Antibody design against a Holliday junction resolvase

The target is a Holliday junction resolvase from Alphaproteobacteria: MKVSSAKAKGRKLQQAVRDTILDAFPDLEPDDCRSCAMGSNGEDIQLSPAAARAFPFSVECKARAGIALVYDALGQAKTHSKRTPIAVIKADRKRPLVVIDLDDFMKLVK

We start from this antibody Fv: VH: EVQLVESGGGLIQPGGSLRLSCAASGLILLLSRMSWVRQAPGKGLEWVSVLFLNGETFYAGSVKGRFTISRDNSKNTLYLQMNSLRAEDTAVYYCARDHLSGWIIVWGQGTTVTVSS VL: DIQMTQSPSSLSASVGDRVTITCRASQSVRKSLNWYQQKPGKAPKLLIYAASHLESGVPSRFSGSGSGTDFTLTISSLQPEDFATYYCQQSYDTESLTFGPGTKVDIK

A model of the two together, with the target as the first chain:
């Protein structure tokens, strides 16, 4: 059951991200922004050439139960000011990464 | 709150050059699609140029080869370099922040360029 | 380039009138058609994006419709502050945006 639950969570996230993009870009048609089938080769979010020009990002969607630390860091950042919160995370021997709420990112770029 | 403030307009002779500046606040130019739009006296709106997030630029046919859009992210400032100016370039020039799909969300107040002998 | 036309070029109307302005593109722009209002001496202001979506803060008496080549902007009950020039603009061609020539709405 856990393997099928993980695939369902991943598909749900891909669809939510697709819908978030389509909501932010109401001039696009559904064919311009599609979620990829679970386990397929290529990008999780497939964009038409016109959509890729407008939204020039490659998207990988991962839904995991065990990422609470990242959300705790964002929660702490939200308490510091009214500025847009970000978290900076790093694993040993890796480059630092920036984490931002999806909706906040869309407000910045759309 | 996003604000765009144009400057650098003025009177210039045909064949001259002028650089317009657009100081932006409340946005990050690196993450923004930006445009210039102009309006000749008593006339309608004419799109001039666009700068995409990835640095690609496009120009109206009437200005291609003479105008260059650019940005300085450290100053959060957009530029329009205008060379080989002609009388028909006389207009109010607006800096614009676009939605990535191309409608204009925020307009500056405009700066006036007059090209005459 | 995609050519944009507007009709009428100007109109006179009274407060309370229903006003309809049309915009036509020389080829399909799907839903990528936007409307702006401009008052004399001021920068334009976005009213409608993606054919029919009302920009935040724009009164509900404004509405847009259409797709493909033919679009309309409607003001259901004209108010004194609505006397202005209205422009359509296509954003379908990402390399060459174009505006319509404008429609001036004057007080009768």
């Amino acid at each position: 059951m856990k393997v099928s639950s993980a695939k369902a969570k991943g598909r749900k996230l891909q669809q939510a991200v697709r819908d978030t993009i389509l909501d932010a870009f109401p001039d696009l048609e559904p064919d311009d922004c599609r979620s990829c089938a679970m386990g397929s080769n290529g990008e999780d979010i497939q964009l038409s050439p016109a959509a890729a020009r407008a939204f020039p990002f490659s998207v990988e969607c991962k839904a995991r139960a065990g990422i609470a630390l990242v959300y705790d860091a964002l929660g702490q950042a939200k308490t510091h000011s009214k500025r847009t919160p970000i978290a900076v995370i790093k694993a040993d021997r890796k480059r630092p990464l920036v984490v931002i709420d999806l909706d906040d990112f869309m407000k910045l770029v759309k | 709150e996003v604000q765009l403030v144009e400057s650098g307009g003025g009177l210039i002779q045909p064949g001259g050059s002028l650089r317009l500046s657009c100081a932006a606040s409340g946005l990050i130019l690196l993450l923004s699609r930006m445009s210039w739009v102009r309006q000749a006296p008593g006339k309608g709106l004419e799109w001039v140029s666009v700068l995409f997030l990835n640095g690609e630029t496009f120009y109206a046919g009437s200005v291609k080869g003479r105008f260059t859009i650019s940005r300085d992210n450290s100053k959060n400032t957009l530029y329009l370099q205008m060379n080989s100016l002609r009388a028909e370039d006389t207009a109010v020039y607006y800096c614009a922040r676009d939605h990535l799909s191309g409608w204009i969300i925020v307009w500056g107040q405009g700066t006036t360029v007059t090209v005459s002998s | 380039d995609i050519q944009m036309t507007q009709s009428p070029s100007s109109l006179s109307a009274s407060v309370g009138d229903r006003v309809t302005i049309t915009c036509r593109a020389s080829q399909s722009v799907r839903k990528s058609l936007n409307w702006y209002q401009q008052k004399p001496g001021k920068a334009p202001k976005l009213l409608i994006y993606a054919a029919s979506h009302l920009e935040s803060g724009v009164p509900s008496r404004f509405s847009g419709s259409g797709s493909g080549t033919d679009f309309t902007l409607t003001i259901s009950s004209l108010q004194p502050e609505d006397f202005a020039t209205y422009y359509c603009q296509q954003s379908y061609d990402t390399e060459s945006l174009t505006f319509g020539p404008g429609t001036k709405v004057d007080i009768k």

Every structure here is predicted, and every binding outcome is inferred from those structures rather than measured.

Variant 1. We begin on the heavy chain (HC; the light chain is LC, and each is numbered sequentially), with L31I in CDR-H1 and L100E in CDR-H3. Predicted binding is weaker than for the starting design, our incumbent. Neither antibody has a reliable placement on the target, so contacts cannot tell us whether the altered branching or the added negative charge is responsible.

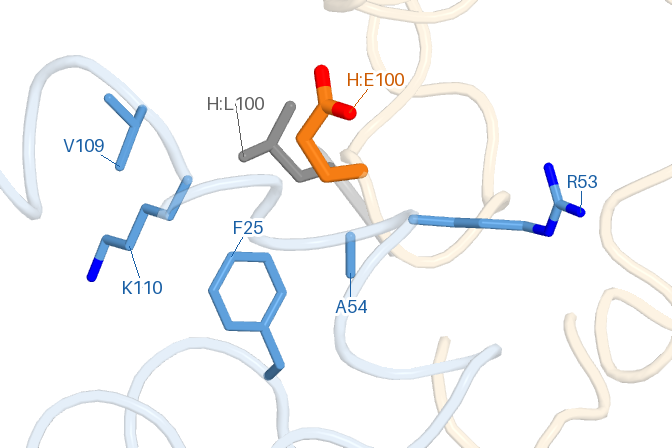
HC L100E near target F25, R53, A54, V109 and K110, with the old side chain gray, the new one orange and target residues blue. The close-ups each come from a single predicted structure, whose polar contacts are dashed; only those that persist from model to model count as bonds in the text.

Variant 2. Next comes HC L100I alone, which is computed to be unfavorable. Isoleucine keeps leucine's size and hydrophobicity but branches closer to the backbone. That could constrain the loop, although the placement remains too uncertain to show it.

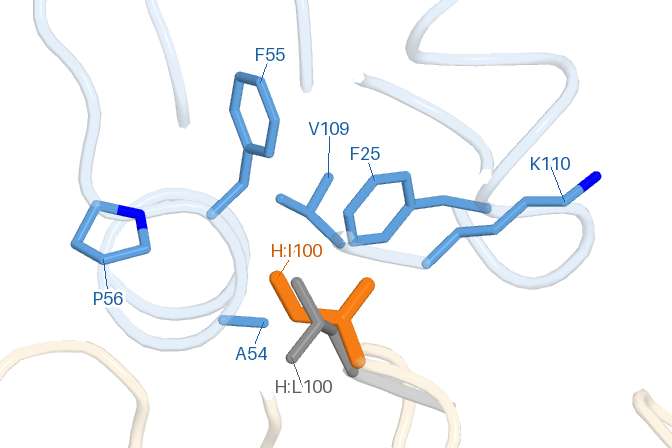
HC L100I beside target F25, A54, P56, V109 and K110.

Variant 3. HC R97W and H99E, both in CDR-H3, are together predicted to be harmful. The loop loses a positive charge and gains a bulky ring and a negative charge. Again we have no trustworthy contacts to explain the result, and the starting design stays.

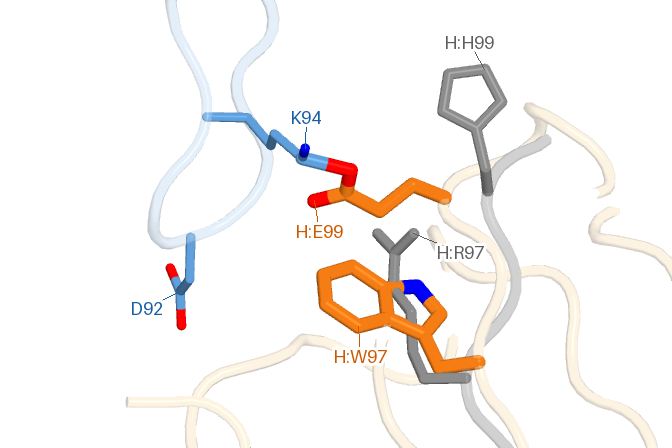
HC H99E and R97W with target D92 and K94, the old binder laid onto the new pose.

Variant 4. With HC L53M in CDR-H2, predicted binding is essentially unchanged. The antibody does now take a definite position, with the flexible, nonpolar methionine against target F57 and V109. That is a sensible chemical match, but it brings no clear gain and is not carried forward.

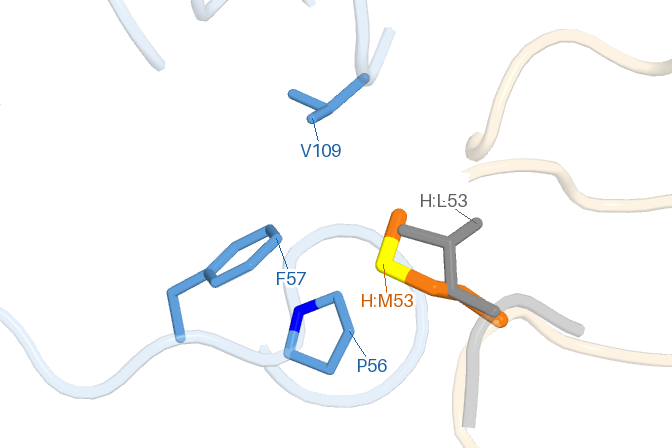
HC L53M with target P56, F57 and V109.

Variant 5. One position along we make HC N54T, and the modelled interface improves. Where the incumbent has no settled placement, this variant rests its threonine against target P56. Threonine's methyl group plausibly suits the proline ring better than asparagine's polar amide does. This becomes the incumbent.

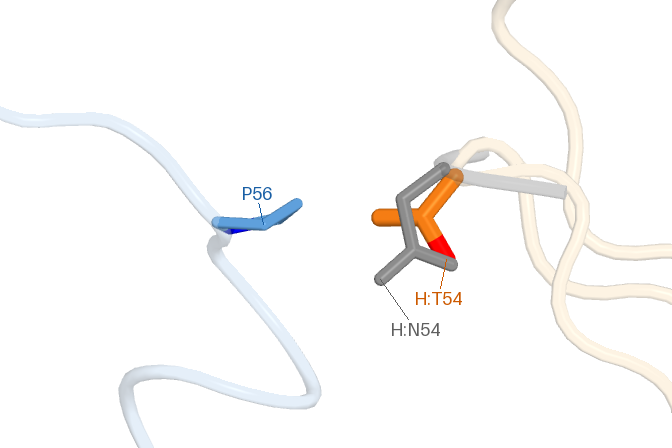
HC N54T next to target P56.

Variant 6. Back in CDR-H3, HC S101R is predicted to stabilize the complex. Serine offers a hydrogen bond to target D27; arginine forms a salt bridge with it and lies against target F25, D27, L28 and A54. A long side chain with a charged tip seems to serve both the nonpolar surface and the acid. Elsewhere, HC E56 gains a salt bridge to target R53, and LC S32 touches and hydrogen-bonds to target D27. We keep the replacement.

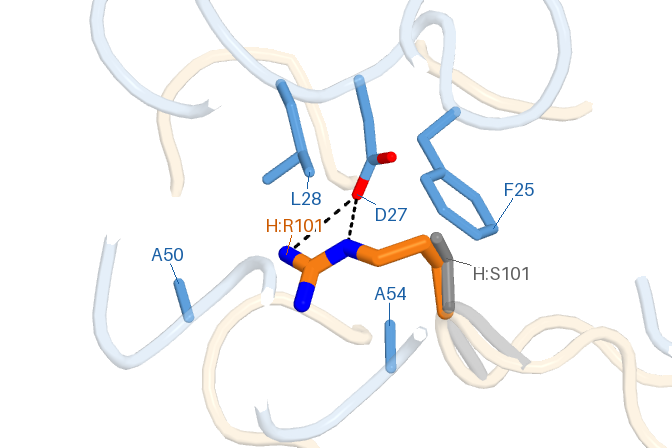
HC S101R among target F25, D27, L28 and A54.

Variant 7. HC F52Y adds a hydroxyl to a CDR-H2 ring, and predicted binding is weaker. Phenylalanine only grazes target R53, whereas tyrosine leans on it, and LC T94 gains a hydrogen bond to the same arginine. However, HC L53 loses contact with target F57. That loss may outweigh the gains, but the contacts do not settle the matter.

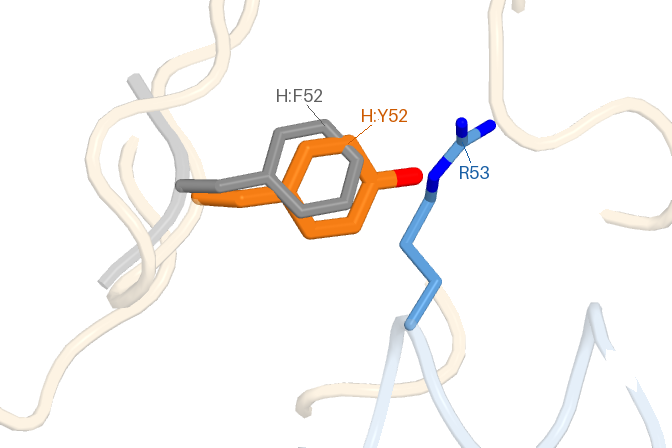
HC F52Y beside target R53.

Variant 8. We pair HC L53V with F58I in CDR-H2, and the modelled interface deteriorates sharply. In the incumbent, the leucine covers target P56 and F57, and the phenylalanine lies against target R53. With the smaller side chains, the antibody can no longer be placed reliably. Lost reach is a likely cause, though we cannot divide the blame.

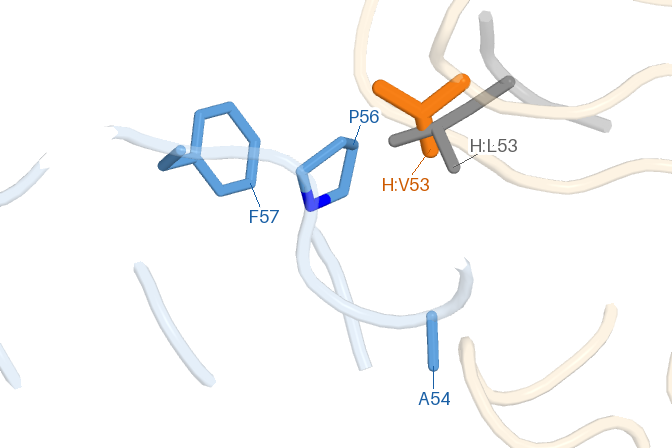
HC L53V with target A54, P56 and F57.

Variant 9. HC I28R, F58Q and H99L, one in each heavy-chain CDR, are computed to be strongly unfavorable. Beforehand, HC I28 merely brushes target L108 and HC F58 contacts target R53. HC H99 hydrogen-bonds to the backbone of target A24 while touching target F25 and K110. Afterward, no dependable pose remains. Leucine's side chain cannot make that hydrogen bond, but any of the replacements could contribute.

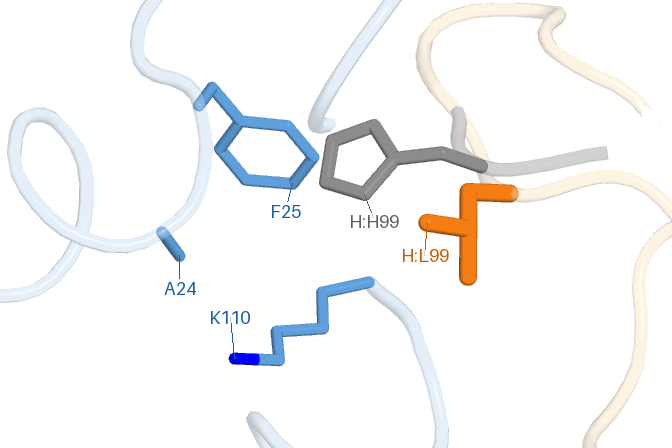
HC H99L near target A24, F25 and K110.

Variant 10. Now we combine HC L100H and I105V in CDR-H3, and predicted binding is stronger. The leucine sits against target F25, A54, V109 and K110, with a backbone-to-backbone hydrogen bond to K110. Histidine gives up F25, keeps touching the others and hydrogen-bonds to their backbones, while HC L53 slips off target F57. HC position 105 makes no lasting contact either way. The polar ring is therefore the likelier contributor, but it is not tested alone. Both replacements enter the incumbent.

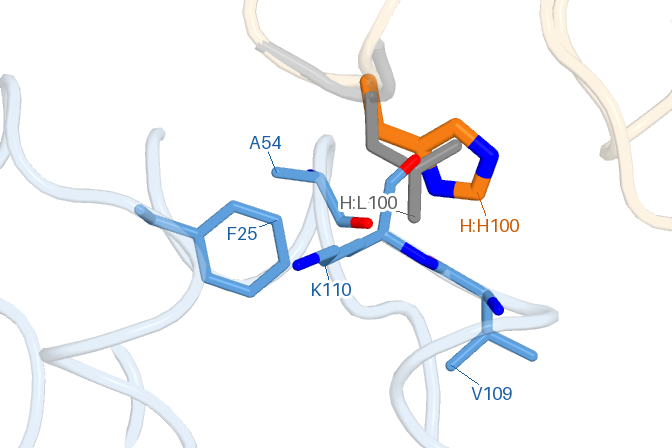
HC L100H with target F25, A54, V109 and K110.

Variant 11. HC F52N is predicted to destabilize the complex severely. In the present incumbent, the phenylalanine rests against target R53; with asparagine, the whole placement becomes uncertain. A small amide probably cannot stand in for a broad ring along the arginine.

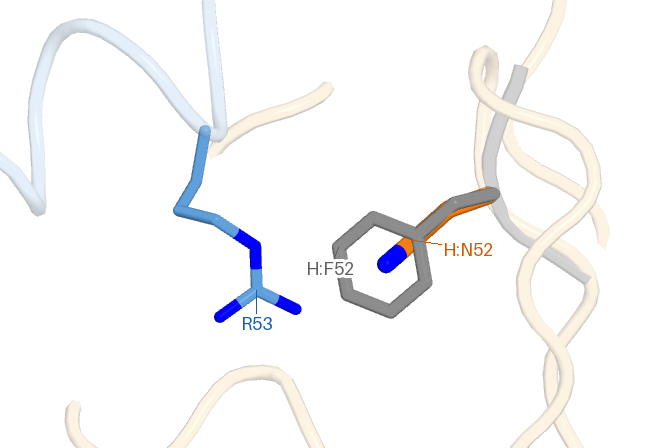
HC F52N and target R53, the variant laid onto the earlier design's pose.

Variant 12. HC R33Q removes a positive charge from CDR-H1 and is predicted to be harmless, with no clear benefit. Neither side chain holds a steady contact with the target. HC L53 regains target F57, while HC H100 loses a hydrogen bond to the backbone of target K110. These shifts may cancel, and the incumbent stays.

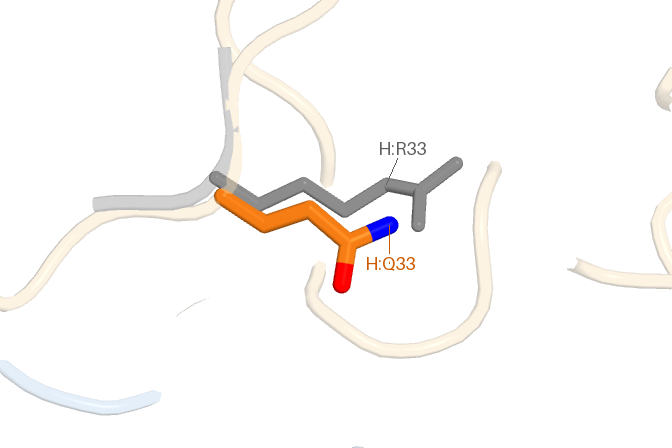
HC R33Q, with no target residue close enough to be drawn.

Variant 13. When we make HC F52Y and L53M together, predicted binding is much weaker. The incumbent's phenylalanine touches target R53 and its leucine touches target P56, but the variant has no reliable pose from which to read an explanation. Even chemically conservative replacements can combine badly.

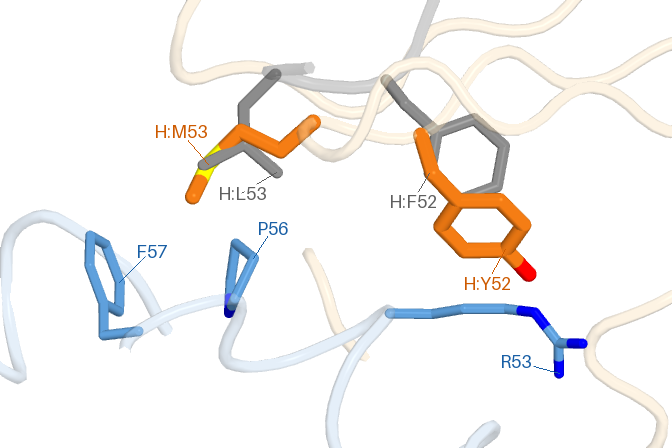
HC L53M and F52Y with target R53, P56 and F57.

Variant 14. Here we combine HC R33Q, F52Y and L53M, and the set is predicted to be helpful. Tyrosine keeps the contact with target R53, and methionine reaches beyond target P56 to F57 and V109. HC F58 also settles against target R53, and LC R30 gains contact with target E29 and a salt bridge to target D32. HC H100 loses a hydrogen bond to the backbone of target K110. Only R33Q separates this from variant 13, so it makes the difference in this setting, despite having no steady target contact. Perhaps it lets the neighboring loop sit differently. All three replacements are carried forward.

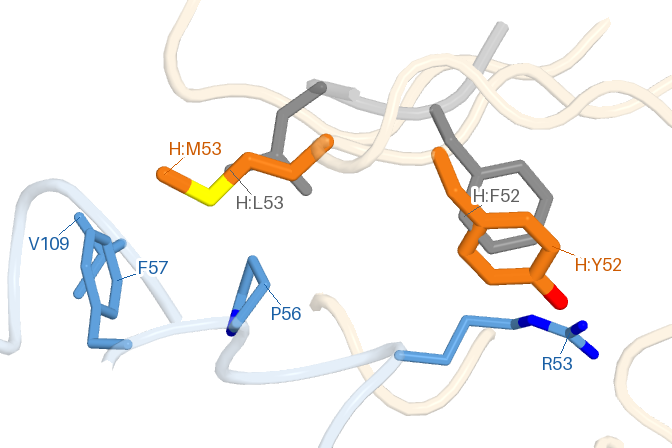
HC L53M and F52Y with target R53, P56, F57 and V109.

Variant 15. With HC R101G and W103F in CDR-H3, the modelled interface deteriorates greatly. Glycine loses arginine's salt bridge and broad packing, only skimming target F25 and D27. Tryptophan lies against target P26 and D27, whereas phenylalanine finds no lasting contact. HC H100 picks up target F25 but loses its hydrogen bond to the backbone of target A54. Both replacements withdraw bulk from the same target loop, so either could matter.

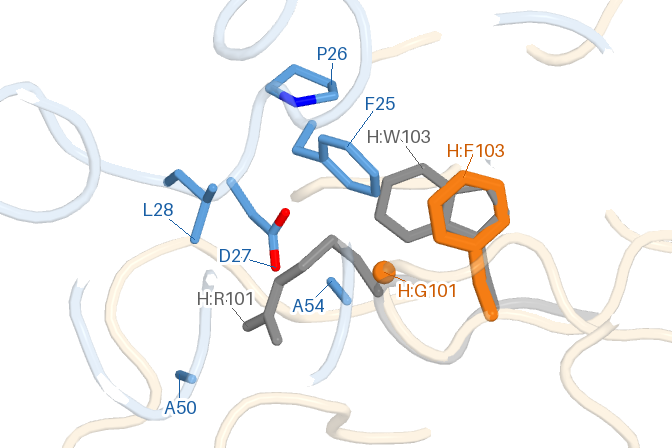
HC R101G and W103F near target F25, P26, D27, L28 and A54.

Variant 16. HC E56Q in CDR-H2 is computed to be highly unfavorable. Glutamate forms a salt bridge with target R53, while glutamine, similar in shape but neutral, hardly reaches it. LC R30 also loses its salt bridge to target E29. The natural inference is that the charge itself matters here.

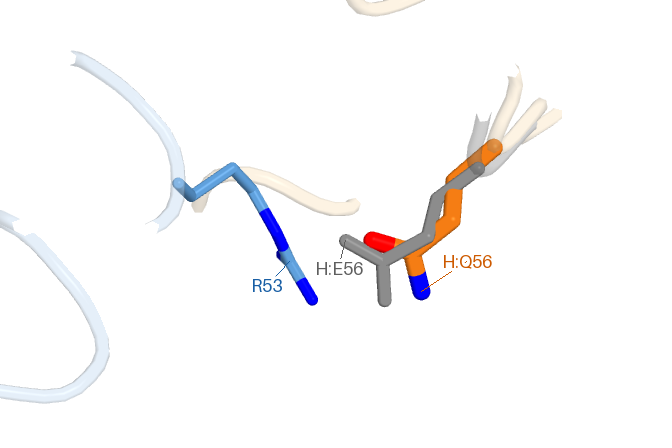
HC E56Q beside target R53.

The best design overall is variant 14, carrying HC R33Q, F52Y, L53M, N54T, L100H, S101R and I105V. Its predicted binding is far stronger than that of the starting design, although confidence in its modelled interface is only moderate.

Its sequence is: VH: EVQLVESGGGLIQPGGSLRLSCAASGLILLLSQMSWVRQAPGKGLEWVSVLYMTGETFYAGSVKGRFTISRDNSKNTLYLQMNSLRAEDTAVYYCARDHHRGWIVVWGQGTTVTVSS VL: DIQMTQSPSSLSASVGDRVTITCRASQSVRKSLNWYQQKPGKAPKLLIYAASHLESGVPSRFSGSGSGTDFTLTISSLQPEDFATYYCQQSYDTESLTFGPGTKVDIK

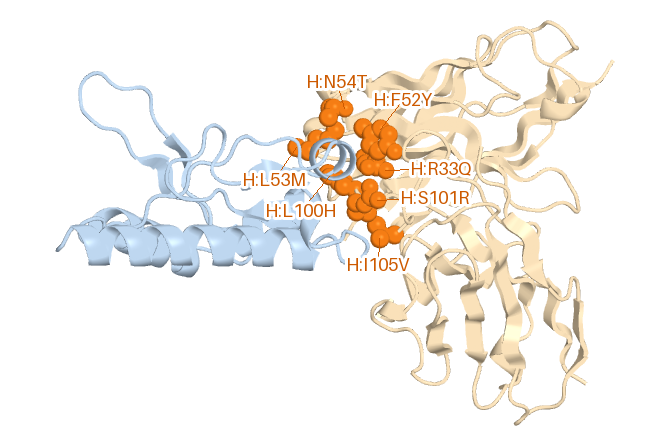
The final complex, with the target pale blue, the binder pale orange and side chains that differ from the start as orange spheres.

So what does this target want? The predictions favor complementary charges supported by packing. At the target loop from F25 to E29, they favor a long, positive side chain at HC 101, paired with target D27. HC W103 and LC S32, Y49, A50 and H53 help cover that loop, and LC R30 pairs with target E29 and D32. At target R53, on a helix, they favor an acid at HC 56 and aromatic rings at HC 52 and probably HC 58.

For the nonpolar patch of target P56, F57 and V109, they favor threonine at HC 54 and a long hydrophobic side chain at HC 53. Methionine there and tyrosine at HC 52 come out ahead only in combination with glutamine at HC 33. The target backbone at A24, A54 and V109 appears to suit histidines at HC 99 and 100, which can both pack and hydrogen-bond.

The predictions argue against neutralizing HC 56 or putting a small polar residue at HC 52. Less directly, since those replacements come in combinations, they also discourage shrinking HC 53, 58, 101 or 103.